The site on this target, a glycosyl transferase family 3 N-terminal domain-containing protein from Paenibacillaceae, poses a mixed chemical problem. Its helices display leucines, isoleucines and valines among serines and charged groups, so a binder has to cover hydrocarbon without stranding the polar atoms beside it. The binder is a three-helix miniprotein of 91 residues. All structures and binding changes described here are computational predictions, not experimental observations.

Target sequence: MAHSQSKTEIVATHLRTRFMEGKVEGHEIVVALISMVKAGKINLDEVAPILSTVFFEQPQGILLALEKASNLIDDELIDSILHEVNQKA

Starting binder sequence: MLKALIRNAIEEMVASLSTTKEQIKWVKGFMKRQKKAIKQKEKQLKKLKEGIKKGENPGISYELFLKVSLLHRAAKIALALAKEELAKLRA

The predicted pose of the binder on its target:
């Protein structure tokens, strides 16, 4: 029923649609939102409302998404990125 | 607010379990996973902070630092809320 949407609502709707279509997983959305905050495309305050929209049908799914995102950023990945950055210095 | 999201998610997960015994078991397991994640993220944050100080660390290092920081904060919030939930279930 909205005649216009904020940029935050557009992002949330797009991500929810892709999540419901199975084209992105919840943990990928968590990581993407953090990247968008860093790029200045959304504010940190917008992350929680966007996640709420994405997981509207299954709020408990947020726990798995956060845990999976955390597990994928393991010590080996951290060491590899730091090695690459230090080599370029 | 991330705390409100995590609280609701924990409450929904607990509500989906049929017995108090199952609810306590899940909460204890969830707490163990959060404690492990907190230790891991603290170690990663230490490494990232040292890496940023040592050299030119543009967007990649700072982006990763923000990701790990958010995940660390989420795990600490989740652990605190799970402790509250466990206390309620045992009362």
């Amino acid at each position: 029923m909205a005649h216009s949407q904020s940029k935050t609502e557009i992002v949330a709707t797009h991500l929810r649609t892709r999540f419901m279509e199975g084209k992105v997983e919840g943990h990928e959305i968590v990581v993407a939102l953090i990247s968008m905050v860093k790029a200045g495309k959304i504010n940190l305050d917008e992350v929680a409302p966007i996640l709420s929209t994405v997981f509207f049908e299954q709020p408990q799914g947020i726990l798995l998404a956060l845990e999976k995102a955390s597990n994928l950023i393991d010590d080996e990945l951290i060491d590899s990125i730091l090695h690459e950055v230090n080599q370029k210095a | 607010m991330l705390k409100a999201l995590i609280r609701n998610a924990i409450e929904e997960m607990v509500a989906s379990l049929s017995t108090t015994k199952e609810q306590i078991k899940w909460v204890k397991g969830f707490m163990k996973r959060q404690k492990k994640a907190i230790k891991q993220k603290e170690k990663q944050l230490k490494k990232l902070k040292e890496g940023i100080k040592k050299g030119e660390n543009p967007g990649i290092s700072y982006e990763l630092f923000l990701k790990v920081s958010l995940l660390h904060r989420a795990a600490k919030i989740a652990l605190a809320l799970a402790k509250e939930e466990l206390a309620k279930l045992r009362a």

Each variant is built on the best design so far and compared with it.

M1S, at the binder's N-terminus, gives a better predicted binder and is kept. Methionine and serine both only graze target A48, so the contacts do not explain the gain. A small polar residue may simply suit the start of a helix.

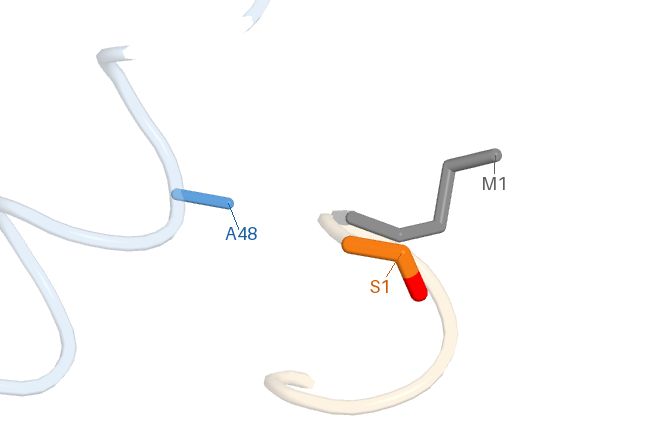
M1S near target A48, with the old side chain gray, the new one orange and the target in blue. These views use one predicted model apiece and draw its polar contacts as dashes; only those that persist from model to model count as bonds in the text.

K47G, in helix 2, makes a far poorer predicted binder, so lysine stays. Its salt bridge to target D79 disappears, and glycine merely brushes target L82. Binder E63 also stops packing against target S35. The lost charge pair and glycine's low helix propensity probably both contribute.

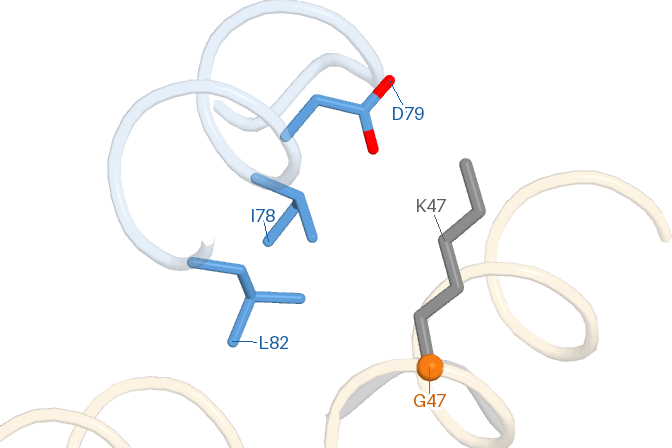
K47G with target I78, D79 and L82.

With R33M+E63L, in helices 2 and 3, the variant is a much poorer predicted binder and is dropped. Binder R33 pairs with target E67, whereas methionine finds no lasting partner. Binder E63 hydrogen-bonds to target S35 and lies against K38, whereas leucine meets target I34, L44, I81 and L82 in a different binding pose. The new hydrophobic contacts apparently cannot make up for the polar ones, though neither replacement can be blamed alone.

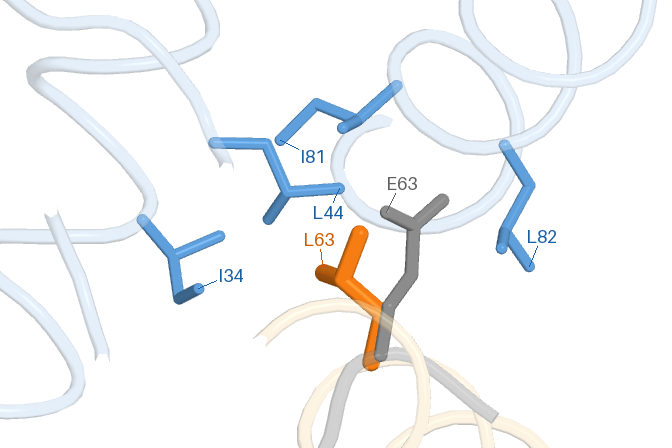
E63L with target I34, L44, I81 and L82, the old binder superposed on the new pose.

L2I+E12A, both in helix 1, yields a better predicted binder, and both carry forward. Isoleucine settles against target A48, which leucine only skims, while alanine gives up glutamate's packing on target P59 and lightly touches P59 and Q60. Elsewhere, binder L70 gains target L44, and binder E63 loses its packing against target S35. Either replacement could be responsible.

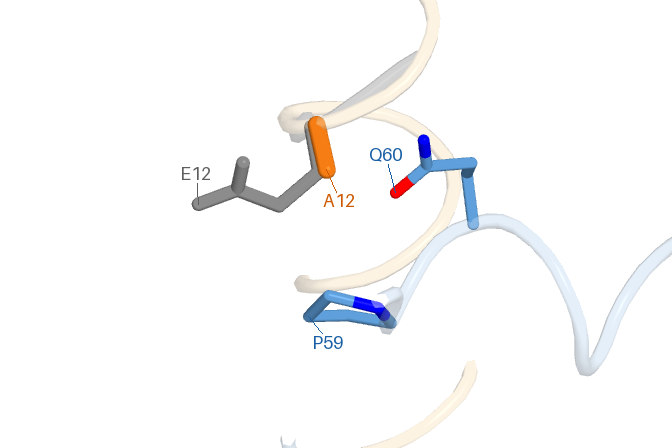
E12A beside target P59 and Q60.

K41M, in helix 2, is a far poorer predicted binder and is set aside. The lysine packs against target S70 and hydrogen-bonds to it and to the backbone of S70 and I73. With methionine, the binder cannot be placed reliably. Methionine has similar length but no donor group, which suggests that the ammonium group anchors the binder where this target helix ends.

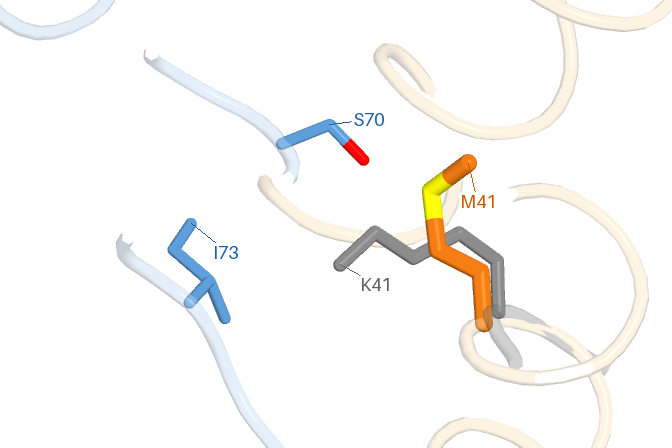
K41M superposed on the earlier pose, with target S70 and I73.

E56I, in a binder loop, gives a comparable predicted binder, and glutamate remains. Isoleucine reaches target L82 where glutamate has no persistent contact, and binder I60 picks up target I81. The extra hydrophobic contact brings no evident benefit.

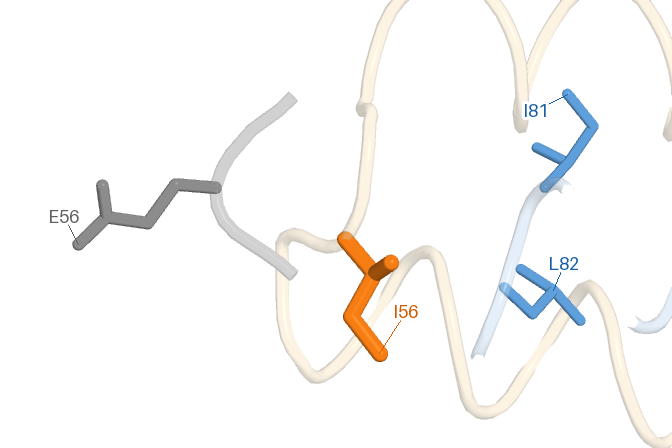
E56I with target I81 and L82, the old binder superposed on the new pose.

Y62E, in helix 3, produces a better predicted binder that becomes the best design so far. Both side chains make only glancing contact with target K38, while binder K47 gains packing against target I78. Glutamate may offer a longer-range attraction to target K38, but no salt bridge appears, so this remains an inference.

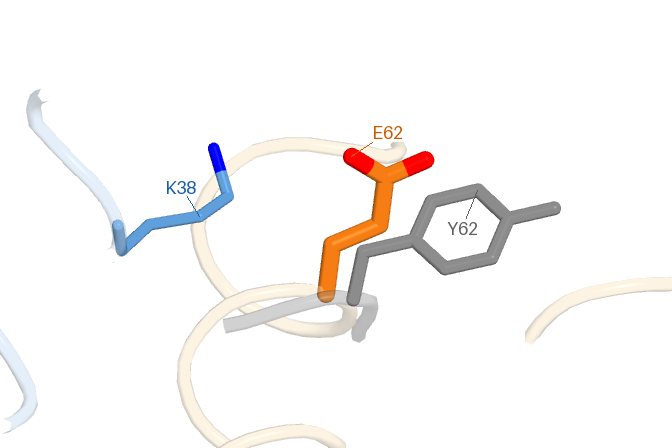
Y62E near target K38.

I2L+L70F, which restores leucine in helix 1 and puts a ring on helix 3, is a better predicted binder, and both are retained. Position 2 only grazes target A48 with either residue in this comparison. Binder L70 rests on target I34 and L44, whereas phenylalanine keeps I34 and trades L44 for V30 and V47. Binder K67 gains a hydrogen bond to target S35, and binder L66 loses target I34. The ring plausibly fills this aliphatic patch more fully, although it is not tested alone.

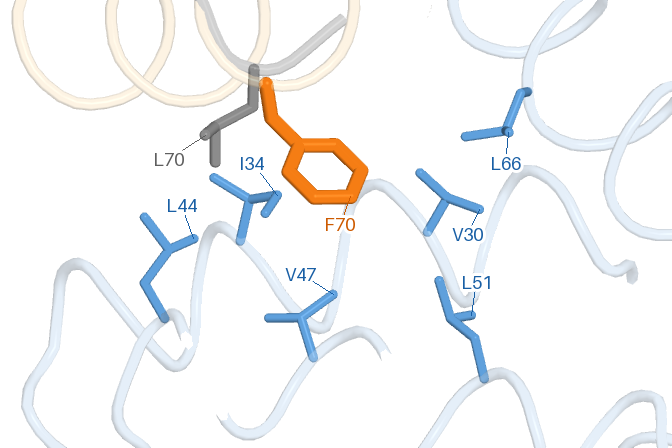
L70F among target V30, I34, L44, V47, L51 and L66.

S1V turns the design into a poorer predicted binder, so serine stays at the N-terminus. Valine packs against target A48 and P49, where serine hardly reaches A48. Binder L2 gains contact with target A48 as binder L5 loses it. As with methionine, a hydrophobic residue seems less suited to this position than serine.

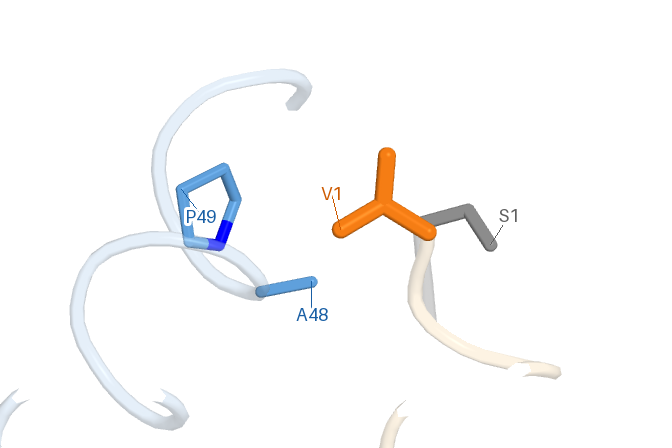
S1V with target A48 and P49.

I10L+E63D, in helices 1 and 3, is about as good a predicted binder and is not adopted. Leucine loosens isoleucine's contact with target L63. Aspartate no longer packs against target S35 but preserves the hydrogen bond to it and the contact with target K38, which may be why the shorter acid is tolerated.

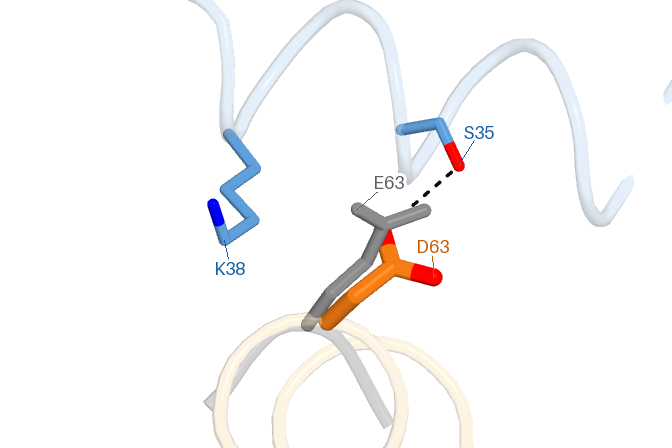
E63D with target S35 and K38.

From L5R+L64F, in helices 1 and 3, comes a far poorer predicted binder, and both leucines stay. Binder L5 nestles among target A48, L51, S52 and I62, and binder L64 among target I73, I78 and I81. The variant has no trustworthy docked arrangement. Burying a charge at the first site or crowding the second with a ring could each account for that.

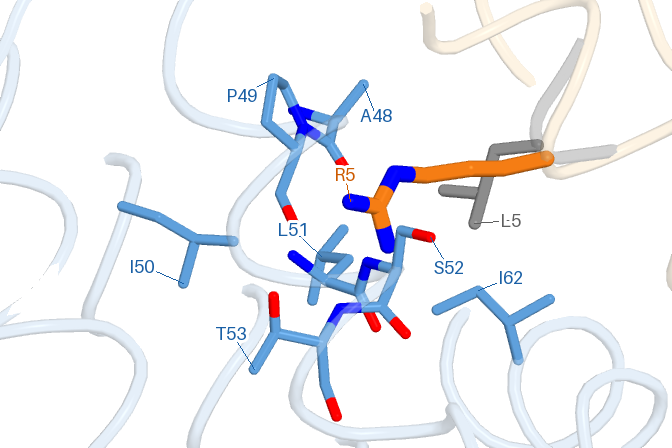
L5R superposed on the earlier pose, with target residues including A48, L51, S52 and I62.

S1W+A12S, at the N-terminus and in helix 1, is a poorer predicted binder and is discarded. Tryptophan lies on target P49 in place of serine's faint contact with A48, and position 12 packs against target Q60 either way. The result fits a preference for serine at position 1, but the lower helix propensity of S12 could also matter.

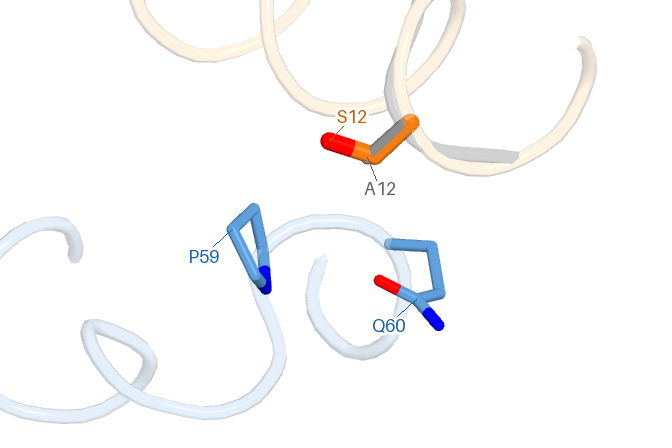
A12S beside target P59 and Q60.

A9Y+N57M, in helix 1 and a loop, makes a much poorer predicted binder, and neither is kept. Tyrosine retains alanine's contact with target L63, adds P59 and I62, and hydrogen-bonds to the backbone of target F55. Methionine loses asparagine's light touch on target I81. Binder A12 and I60 also lose their packing against target Q60 and I81, respectively. The bulky ring may win local contacts at the expense of the wider fit, though its effect is not isolated.

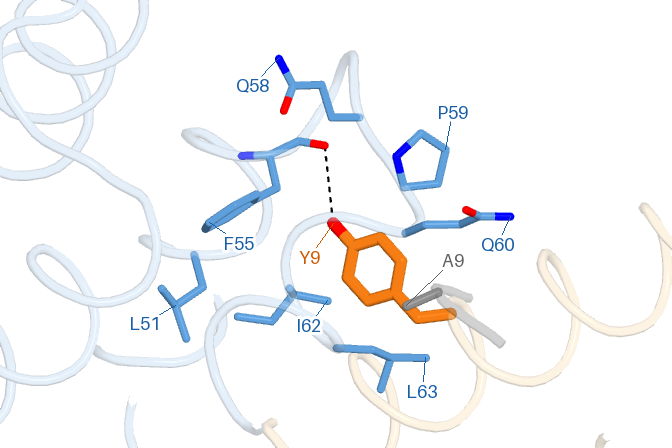
A9Y with target residues including F55, P59, I62 and L63.

L2V+A12L, both in helix 1, results in a far poorer predicted binder and goes no further. Binder L2 brushes target A48 and binder A12 sits against target Q60, but neither new residue holds a contact. The pose shifts, and binder L5 loses target L51. Perhaps leucine is too large for the close approach at position 12, although valine may also weaken the helix.

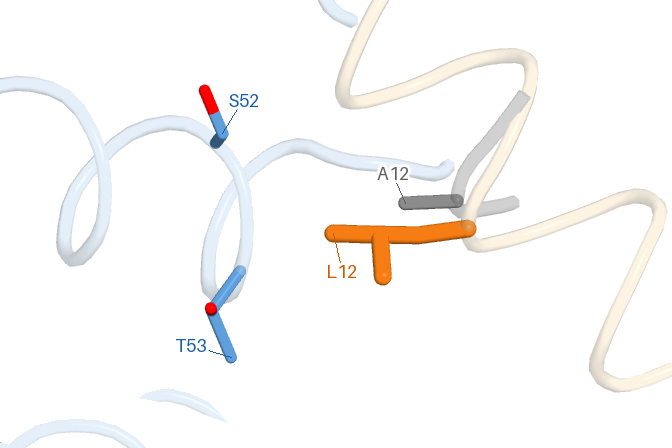
A12L with target S52 and T53, the old binder superposed on the new pose.

With N8I+Q34S, in helices 1 and 2, the design is a far poorer predicted binder, so neither carries forward. Binder N8 only skims target P59, while binder Q34 hydrogen-bonds to target E67. The variant's placement is too uncertain to assign contacts. Serine is probably too short to keep that bond, but isoleucine may share the blame.

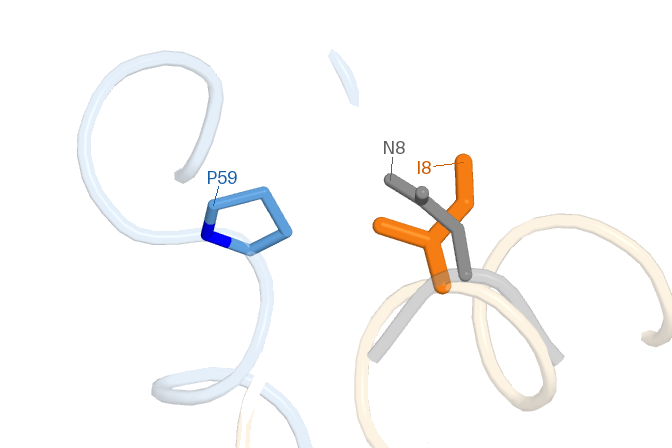
N8I superposed on the earlier pose, near target P59.

E56D+L64M, in a loop and helix 3, leaves an essentially equivalent predicted binder and is not taken up. Aspartate contacts target L82, whereas glutamate now rests on target V85, and binder K47 loses its packing against target I78. Methionine covers target I73, I78 and I81 just as leucine does, suggesting that this patch accepts a flexible hydrophobic chain of similar size.

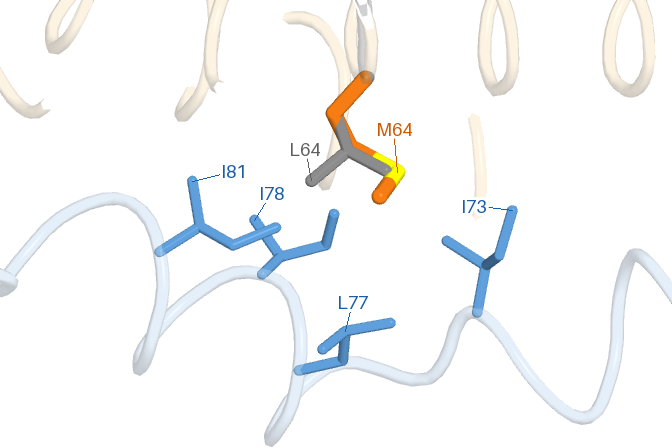
L64M among target I73, L77, I78 and I81.

The best design overall carries M1S+E12A+Y62E+L70F. It is a far better predicted binder than the start, with a confidently modelled interface.

Final binder sequence: SLKALIRNAIEAMVASLSTTKEQIKWVKGFMKRQKKAIKQKEKQLKKLKEGIKKGENPGISEELFLKVSFLHRAAKIALALAKEELAKLRA

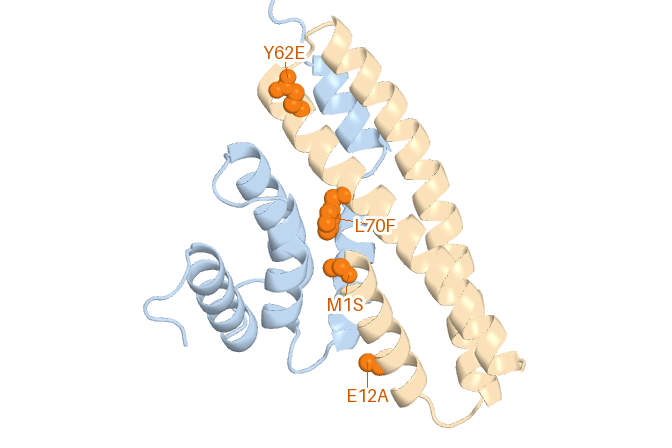
The final complex, with the target pale blue, the binder pale orange and side chains that differ from the start as orange spheres.

The predictions favor a closely fitted hydrophobic face held by specific polar contacts. On the binder, that means leucine at 5 against target L51 and I62, leucine or methionine at 64 against target I73, I78 and I81, and probably phenylalanine at 70 against target V30, I34 and V47. Binder A9, I10, W26 and F30 surround target L63. The clearest polar preferences are lysine at 41, for target S70 and the I73 backbone, and lysine at 47, for target D79. Paired replacements also support keeping binder R33 and Q34 opposite target E67, an acid at 63 beside target S35 and K38, and alanines at 9 and 12. At the margins, the predictions favor serine at 1 and glutamate at 62. They argue against stripping out polar anchors and, less directly, against putting charge or excess bulk into snug positions, and they give no reason to add hydrophobic contact at the rim for its own sake.